Designing a minibinder against Sigma-24 from an unclassified Variovorax

Target sequence: MTDRTLRFETAALPHLPAAYNLARWLLRDDREAEDAVQEAYLRAFRFYDALRGESVRPWLLGIVRNACYDCMRQHRHLADQVEFDELRDSQVDTAGISALPQDGGDPAALWEQRSRGRRVNAAIEALAPAFREVIVLRELEGMPYEDIARVAGIPVGTVMSRLSRARALLRDALREEAPAAKQERERDANA

Starting binder sequence: MEDILELLRERQKIIYKLMEERIEKELQKVGGSDGESFFRRIFEKLIKRYKKLRKRVEKRFFD

Computed backbone of the complex, before any changes:
Amino acid sequence: MTDRTLRFETAALPHLPAAYNLARWLLRDDREAEDAVQEAYLRAFRFYDALRGESVRPWLLGIVRNACYDCMRQHRHLADQVEFDELRDSQVDTAGISALPQDGGDPAALWEQRSRGRRVNAAIEALAPAFREVIVLRELEGMPYEDIARVAGIPVGTVMSRLSRARALLRDALREEAPAAKQERERDANA
Amino acid sequence: MEDILELLRERQKIIYKLMEERIEKELQKVGGSDGESFFRRIFEKLIKRYKKLRKRVEKRFFD
Repeated sequence: MTDRTLRFETAALPHLPAAYNLARWLLRDDREAEDAVQEAYLRAFRFYDALRGESVRPWLLGIVRNACYDCMRQHRHLADQVEFDELRDSQVDTAGISALPQDGGDPAALWEQRSRGRRVNAAIEALAPAFREVIVLRELEGMPYEDIARVAGIPVGTVMSRLSRARALLRDALREEAPAAKQERERDANA
Repeated sequence: MEDILELLRERQKIIYKLMEERIEKELQKVGGSDGESFFRRIFEKLIKRYKKLRKRVEKRFFD
């Protein structure tokens, strides 16, 4: 057992949740995200000695991002492949999860919260990957602009302009959701 | 928009906290393994746990 291996594990493993989260948002497929993260961590382990005084998180997430884009490129070549049964993930074990907040509030408010959550998920997933990644890194992971620039391999100014455009696209999608959701709710109530 | 993004952050914080506890436990076990053995055993476990946690949290938040 080498000290190098322990240093890498200690430095990189805490970022696994963020790595998988980014991959899941980019690839929108659990299996592909798992494969991309595994590949990224193997690459990171091989090149860890080359990391000199740099922050591990943006370096590692950059490798994850690149693995995700490799996967996307391969998928475009394989886009007309036949759907197979292992993409059905309807089986869920509930073992080991602690209690989440219970539903005890106003039923209309809870319905509205759940509907908004699904629409935000859909709106983010509908963004092109370049916009989606900066939203995920900035708005969900709280990453500083300079670190996002390093992850994506782009200038900080480009990060800022992409975030501005990505936020505008989200705002427009959620604005349509709000009026349409009220109209659909009223029509459903009338029907 | 900001209140809706905060909902996603809250969901993510729950998953991350539970994963941090599991990652710390696995790190205590790993001293003595080679790097490739570590990646095969530990990554599969942690990724499977993350996927299960995310699905359960999403069910309670969105379904």

All structures and changes in binding described here are computed predictions, unconfirmed by experiment.

1. With the starting binder as the reference, what does K52S in its second helix do? Predicted affinity stays about the same, and the reference is unchanged. Neither Lys52 nor the serine replacing it makes a lasting contact with the target, so there is probably little to gain or lose here.

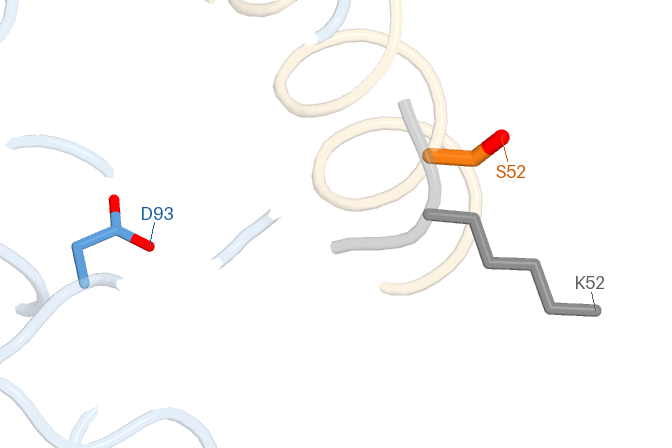
K52S, with the old side chain in gray, the new one in orange and target residue Asp93 in blue. In every panel, a dashed line is a polar contact in that particular model; the text goes by what most predictions agree on, which may be fewer bonds.

2. Does it matter if R56K exchanges one positive side chain for another in helix 2? The design ranks about level with the reference and is not kept. Binder Arg56 rests against target Ile97, whereas lysine finds no steady partner, and binder Leu46 also loses touch with target Leu13. These contacts appear to count for little.

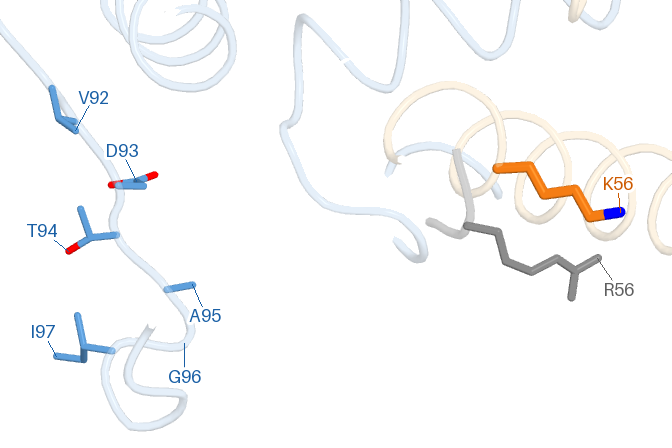
R56K beside the target stretch from Val92 to Ile97.

3. What follows when L5V shortens a side chain early in helix 1? The mutation is predicted to weaken binding. Binder Leu5 lies against target Glu139, but the valine design cannot be placed reliably, so its contacts offer no explanation. Valine's shorter reach and lower helix propensity are possible causes.

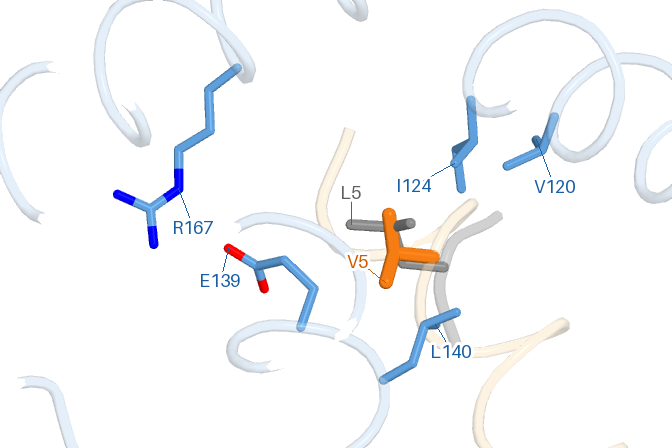
L5V with target Val120, Ile124, Glu139, Leu140 and Arg167.

4. How does F43L, which replaces an aromatic ring in helix 2, fare? It comes out far ahead in the prediction and becomes the reference. Binder Leu43 keeps the ring's contacts with target Gln38 and Tyr41 and adds Leu16. Nearby, binder Phe39, Arg40 and Ile47 gain contacts with target Leu13, Leu42 and Gln38, respectively. The smaller side chain may let helix 2 settle more closely, outweighing losses in helix 1 such as the salt bridge from binder Glu2 to target Arg167.

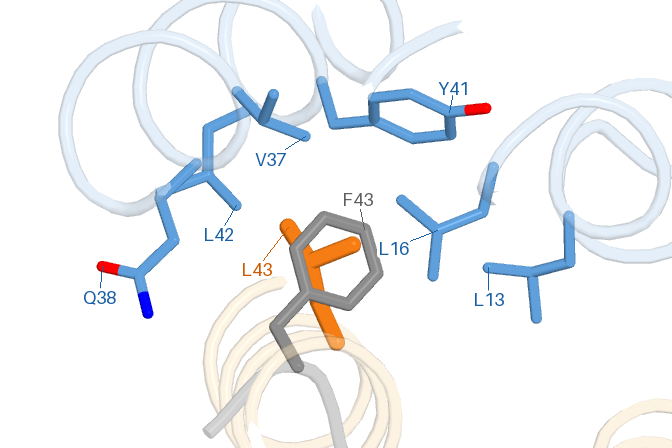
F43L among target Leu13, Leu16, Gln38, Tyr41 and Leu42.

5. What does the same exchange do near the binder's C-terminus, as F62L? Predicted affinity decreases sharply. Binder Phe62 only grazes target Arg114 and Arg118 in the reference, and leucine only grazes target Gln113. Elsewhere, binder Leu8 loses target Trp25, while other helix 1 contacts return. These shifts do not readily explain so large a drop.

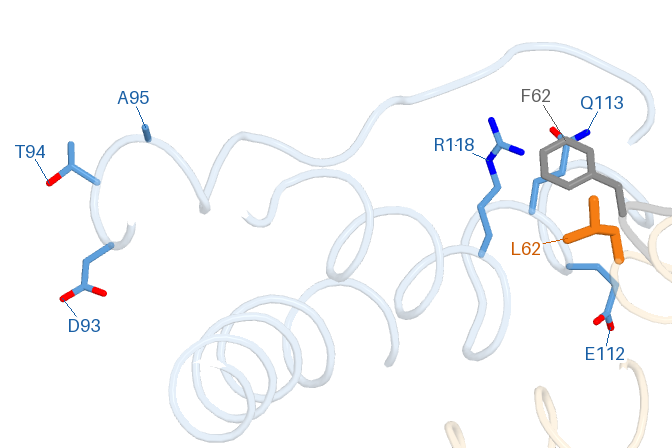
F62L with target residues including Glu112, Gln113 and Arg118.

6. What happens when Y50F removes a hydroxyl group from helix 2? The design ranks worse. Both rings sit against target Pro17 and Tyr20, so the contacts leave the result unexplained. Binder Tyr50 does hydrogen-bond to target Asn21 in the starting model, which suggests a polar setting suited to the hydroxyl, but that bond is absent from the reference.

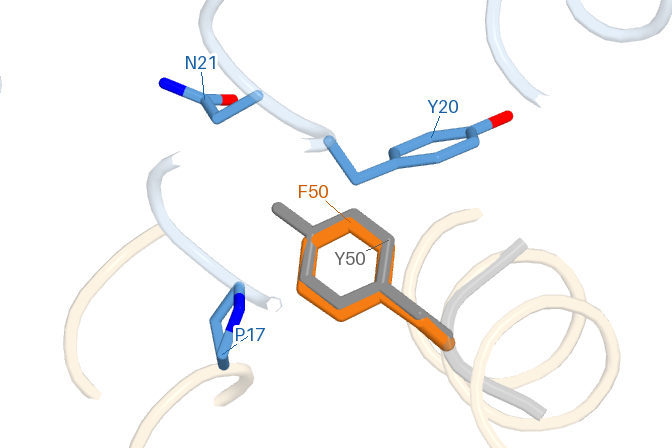
Y50F next to target Pro17, Tyr20 and Asn21.

7. How does the interface respond to the larger ring of Y16W in helix 1? Binding is predicted to weaken. Like binder Tyr16, tryptophan touches target Pro17 and hydrogen-bonds to Glu141, but it trades packing against Glu141 for Pro14 and Ala18. A turn away, binder Gln12 gives up hydrogen bonds to target Asn21 and the Leu140 backbone, and bonds to the Pro17 backbone instead. That rearrangement may cost more than the new packing returns.

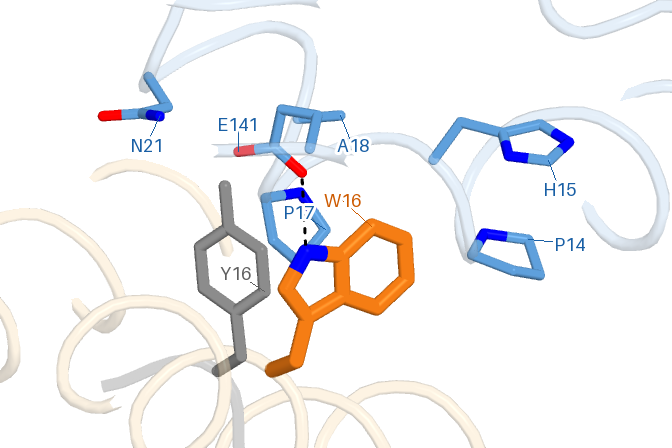
Y16W with target Pro14, Pro17, Ala18, Asn21 and Glu141.

8. What is the effect of R54I, which removes a positive charge from helix 2? It comes out behind in the prediction. Binder Arg54 lies against target Arg24, despite their like charges, and hydrogen-bonds to target Asn21. Isoleucine touches only target Tyr20. Any relief from repulsion seems too small to repay the loss of arginine's reach and hydrogen bond.

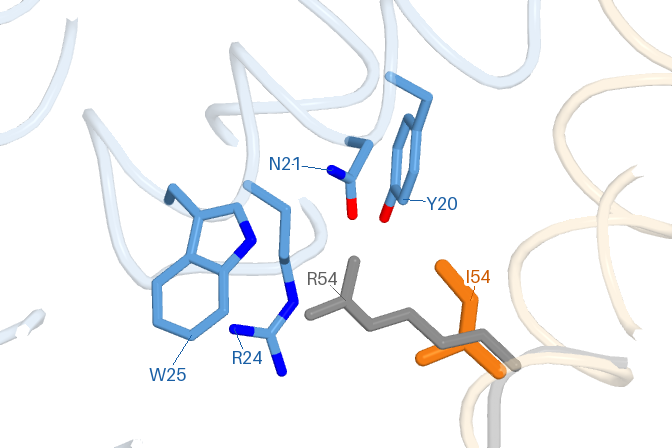
R54I facing target Tyr20, Asn21, Arg24 and Trp25.

9. What comes of placing an aromatic ring near the start of helix 1 with I4Y? The mutation is predicted to strengthen binding, and this design, which also carries F43L, becomes the reference. Binder Tyr4 retains isoleucine's contacts with target Val120 and Leu174, extends to Arg116 and Arg119, and hydrogen-bonds to Arg119. A ring with a polar tip plausibly suits a hydrophobic patch edged by arginines.

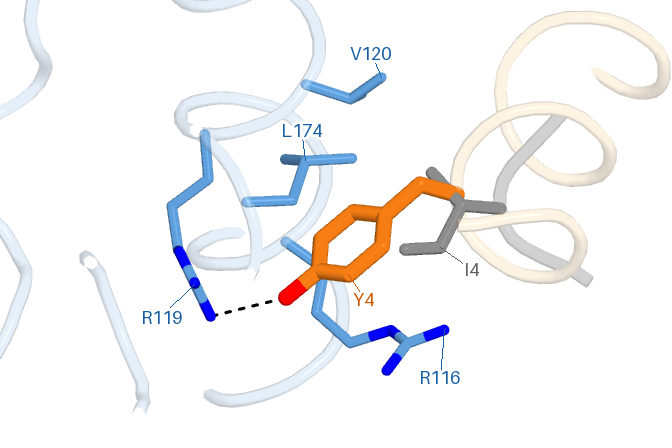
I4Y among target Arg116, Arg119, Val120 and Leu174.

10. Does moving a side-chain branch with I47L make a difference in helix 2? The design ranks far worse. Either isomer touches target Leu16, Tyr20, Glu34, Val37 and Gln38, so the direct contacts do not explain it. However, binder Met19, Ile23 and Lys51 lose their packing against target Pro17, Pro14 and Tyr20, respectively. Leucine's shape may alter how both helices sit.

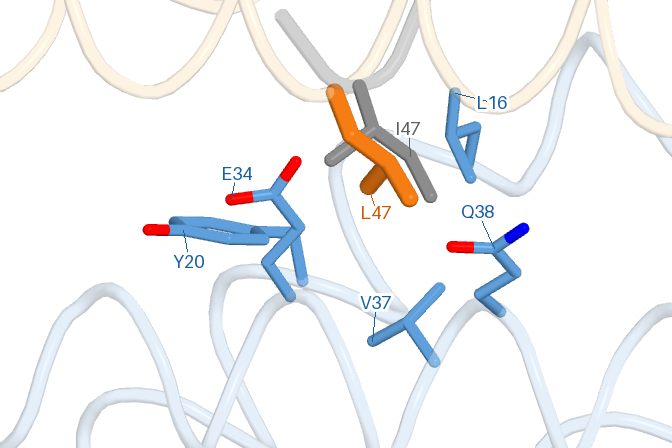
I47L with target Leu16, Tyr20, Glu34, Val37 and Gln38.

11. What does the charge reversal E44K in helix 2 bring? Predicted affinity decreases. Binder Glu44 just brushes target Gln38, and lysine brushes both Gln38 and Glu34 without forming a salt bridge. The cost may be indirect, since binder Phe39 loses target Phe45 and binder Ile47 loses target Gln38.

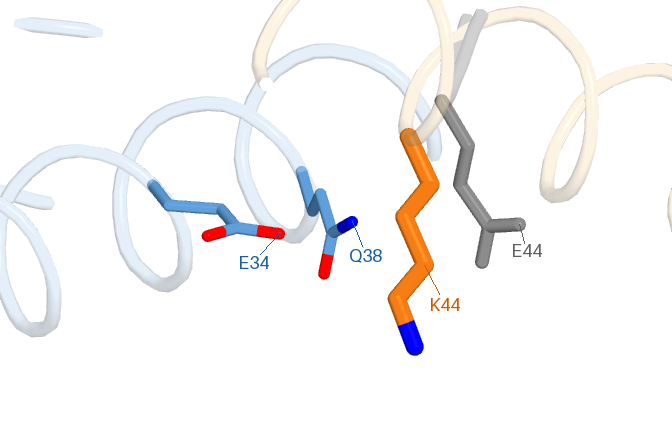
E44K near target Glu34 and Gln38.

12. How does F39M, which swaps a ring for a flexible chain in helix 2, compare? It falls far behind in the prediction. Binder Phe39 nestles among target Phe8, Glu9, Leu13, Tyr41, Leu42 and Phe45, of which methionine keeps only Phe8, Glu9 and Leu42. New contacts from binder Phe38 and Ile42 apparently cannot replace a broad ring in this aromatic pocket.

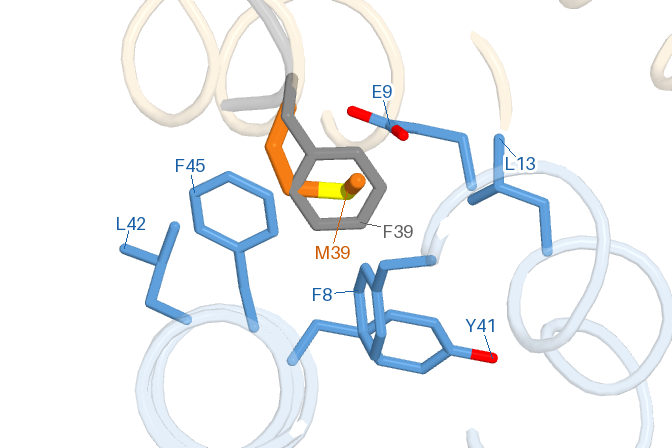
F39M among target Phe8, Glu9, Leu13, Tyr41, Leu42 and Phe45.

13. What if Y16I puts an aliphatic side chain in the middle of helix 1? The design ranks worse. Binder Tyr16 hydrogen-bonds to target Glu141 and the Pro17 backbone in this reference, whereas isoleucine merely rests on Pro17. Binder Tyr4 also loses its hold on target Arg119 and Leu174. The lack of a side-chain hydrogen-bond donor at position 16 probably contributes.

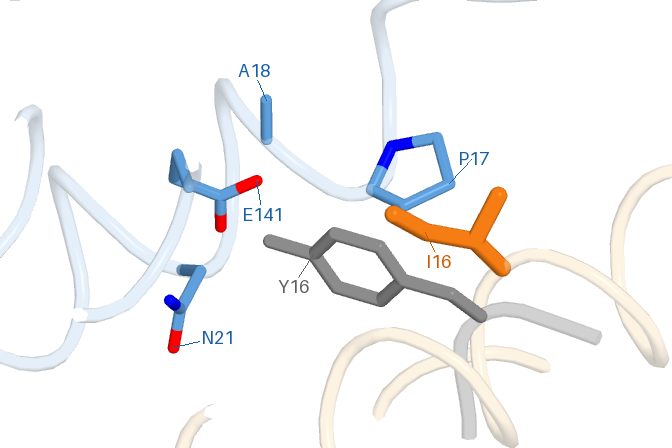
Y16I with target Pro17, Ala18, Asn21 and Glu141.

14. What results from I23Y, further along helix 1? Binding is predicted to weaken greatly. Binder Ile23 covers target Leu13, Pro14 and Pro17. Tyrosine gains a hydrogen bond to the backbone of target Glu9 but leaves Pro17, and distant contacts, including binder Met1 with target Arg171, disappear. The ring may be too bulky for this nonpolar surface, displacing the helix.

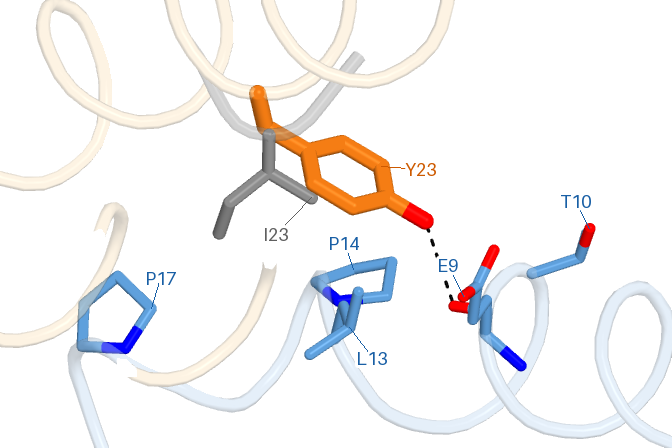
I23Y beside target Glu9, Thr10, Leu13, Pro14 and Pro17.

15. How does Y16W fare now that the binder carries Tyr4? It again comes out behind in the prediction. Tryptophan still touches target Pro17 and hydrogen-bonds to Glu141, but lacks tyrosine's bond to the Pro17 backbone. Binder Gln12 once more loses its hydrogen bonds to target Asn21 and the Leu140 backbone, supporting the idea that the larger ring disturbs its neighbor.

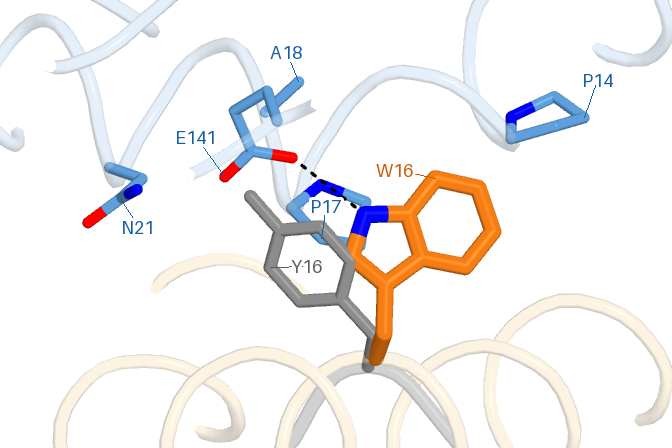
Y16W alongside target Pro14, Pro17, Ala18, Asn21 and Glu141.

16. What does L5P do in the first turn of helix 1? Predicted affinity decreases. Binder Leu5 presses against target Glu139, while proline only skims Glu139 and Leu140. Binder Met1 also shifts from target Arg167, Leu170 and Arg171 to Arg116. Like valine, proline may be too short, and its constrained backbone could redirect the N-terminus.

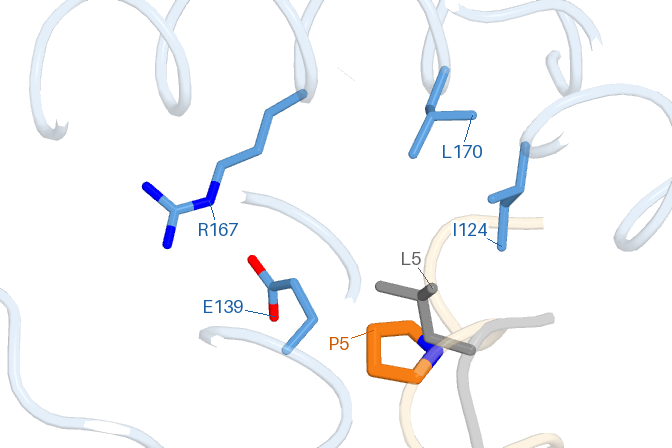
L5P with target Ile124, Glu139, Arg167 and Leu170.

The best design overall is I4Y/F43L, which ranks far better than the start and has a confidently predicted interface.

Final binder sequence: MEDYLELLRERQKIIYKLMEERIEKELQKVGGSDGESFFRRILEKLIKRYKKLRKRVEKRFFD

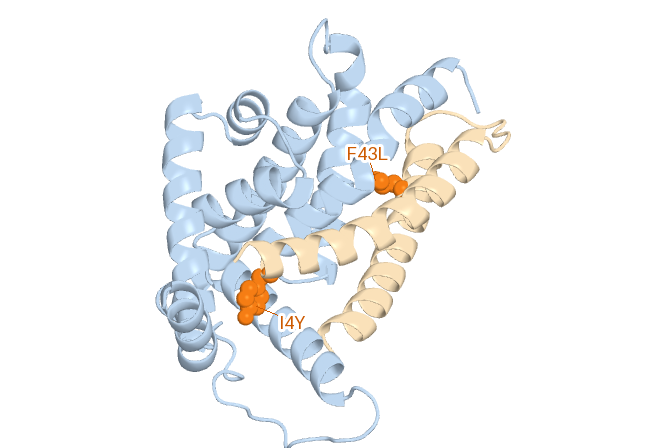
The final complex, with the target in pale blue, the binder in pale orange and the I4Y/F43L side chains as orange spheres.

Against this target, the predictions favor two helices with closely fitted hydrophobic side chains. On binder helix 2, that means an aromatic Phe39 for the pocket lined by target Phe8, Tyr41 and Phe45, leucine over phenylalanine at position 43, and isoleucine over leucine at 47. On helix 1, they favor a compact Ile23 against target Leu13, Pro14 and Pro17, and the reach of Leu5 beside target Glu139.

Where the surface turns polar, they favor side chains that both pack and offer hydrogen bonds: binder Tyr4 by target Arg119, binder Gln12 and Tyr16 around target Asn21 and Glu141, and binder Tyr50 and Arg54 along the target stretch from Pro17 to Arg24. They also prefer keeping binder Glu44 and Phe62, for less clear reasons. The changes they disfavor are extra bulk at binder positions 16 and 23, shorter side chains at 5, loss of the ring at 39, and removal of the polar groups at 16, 50 and 54.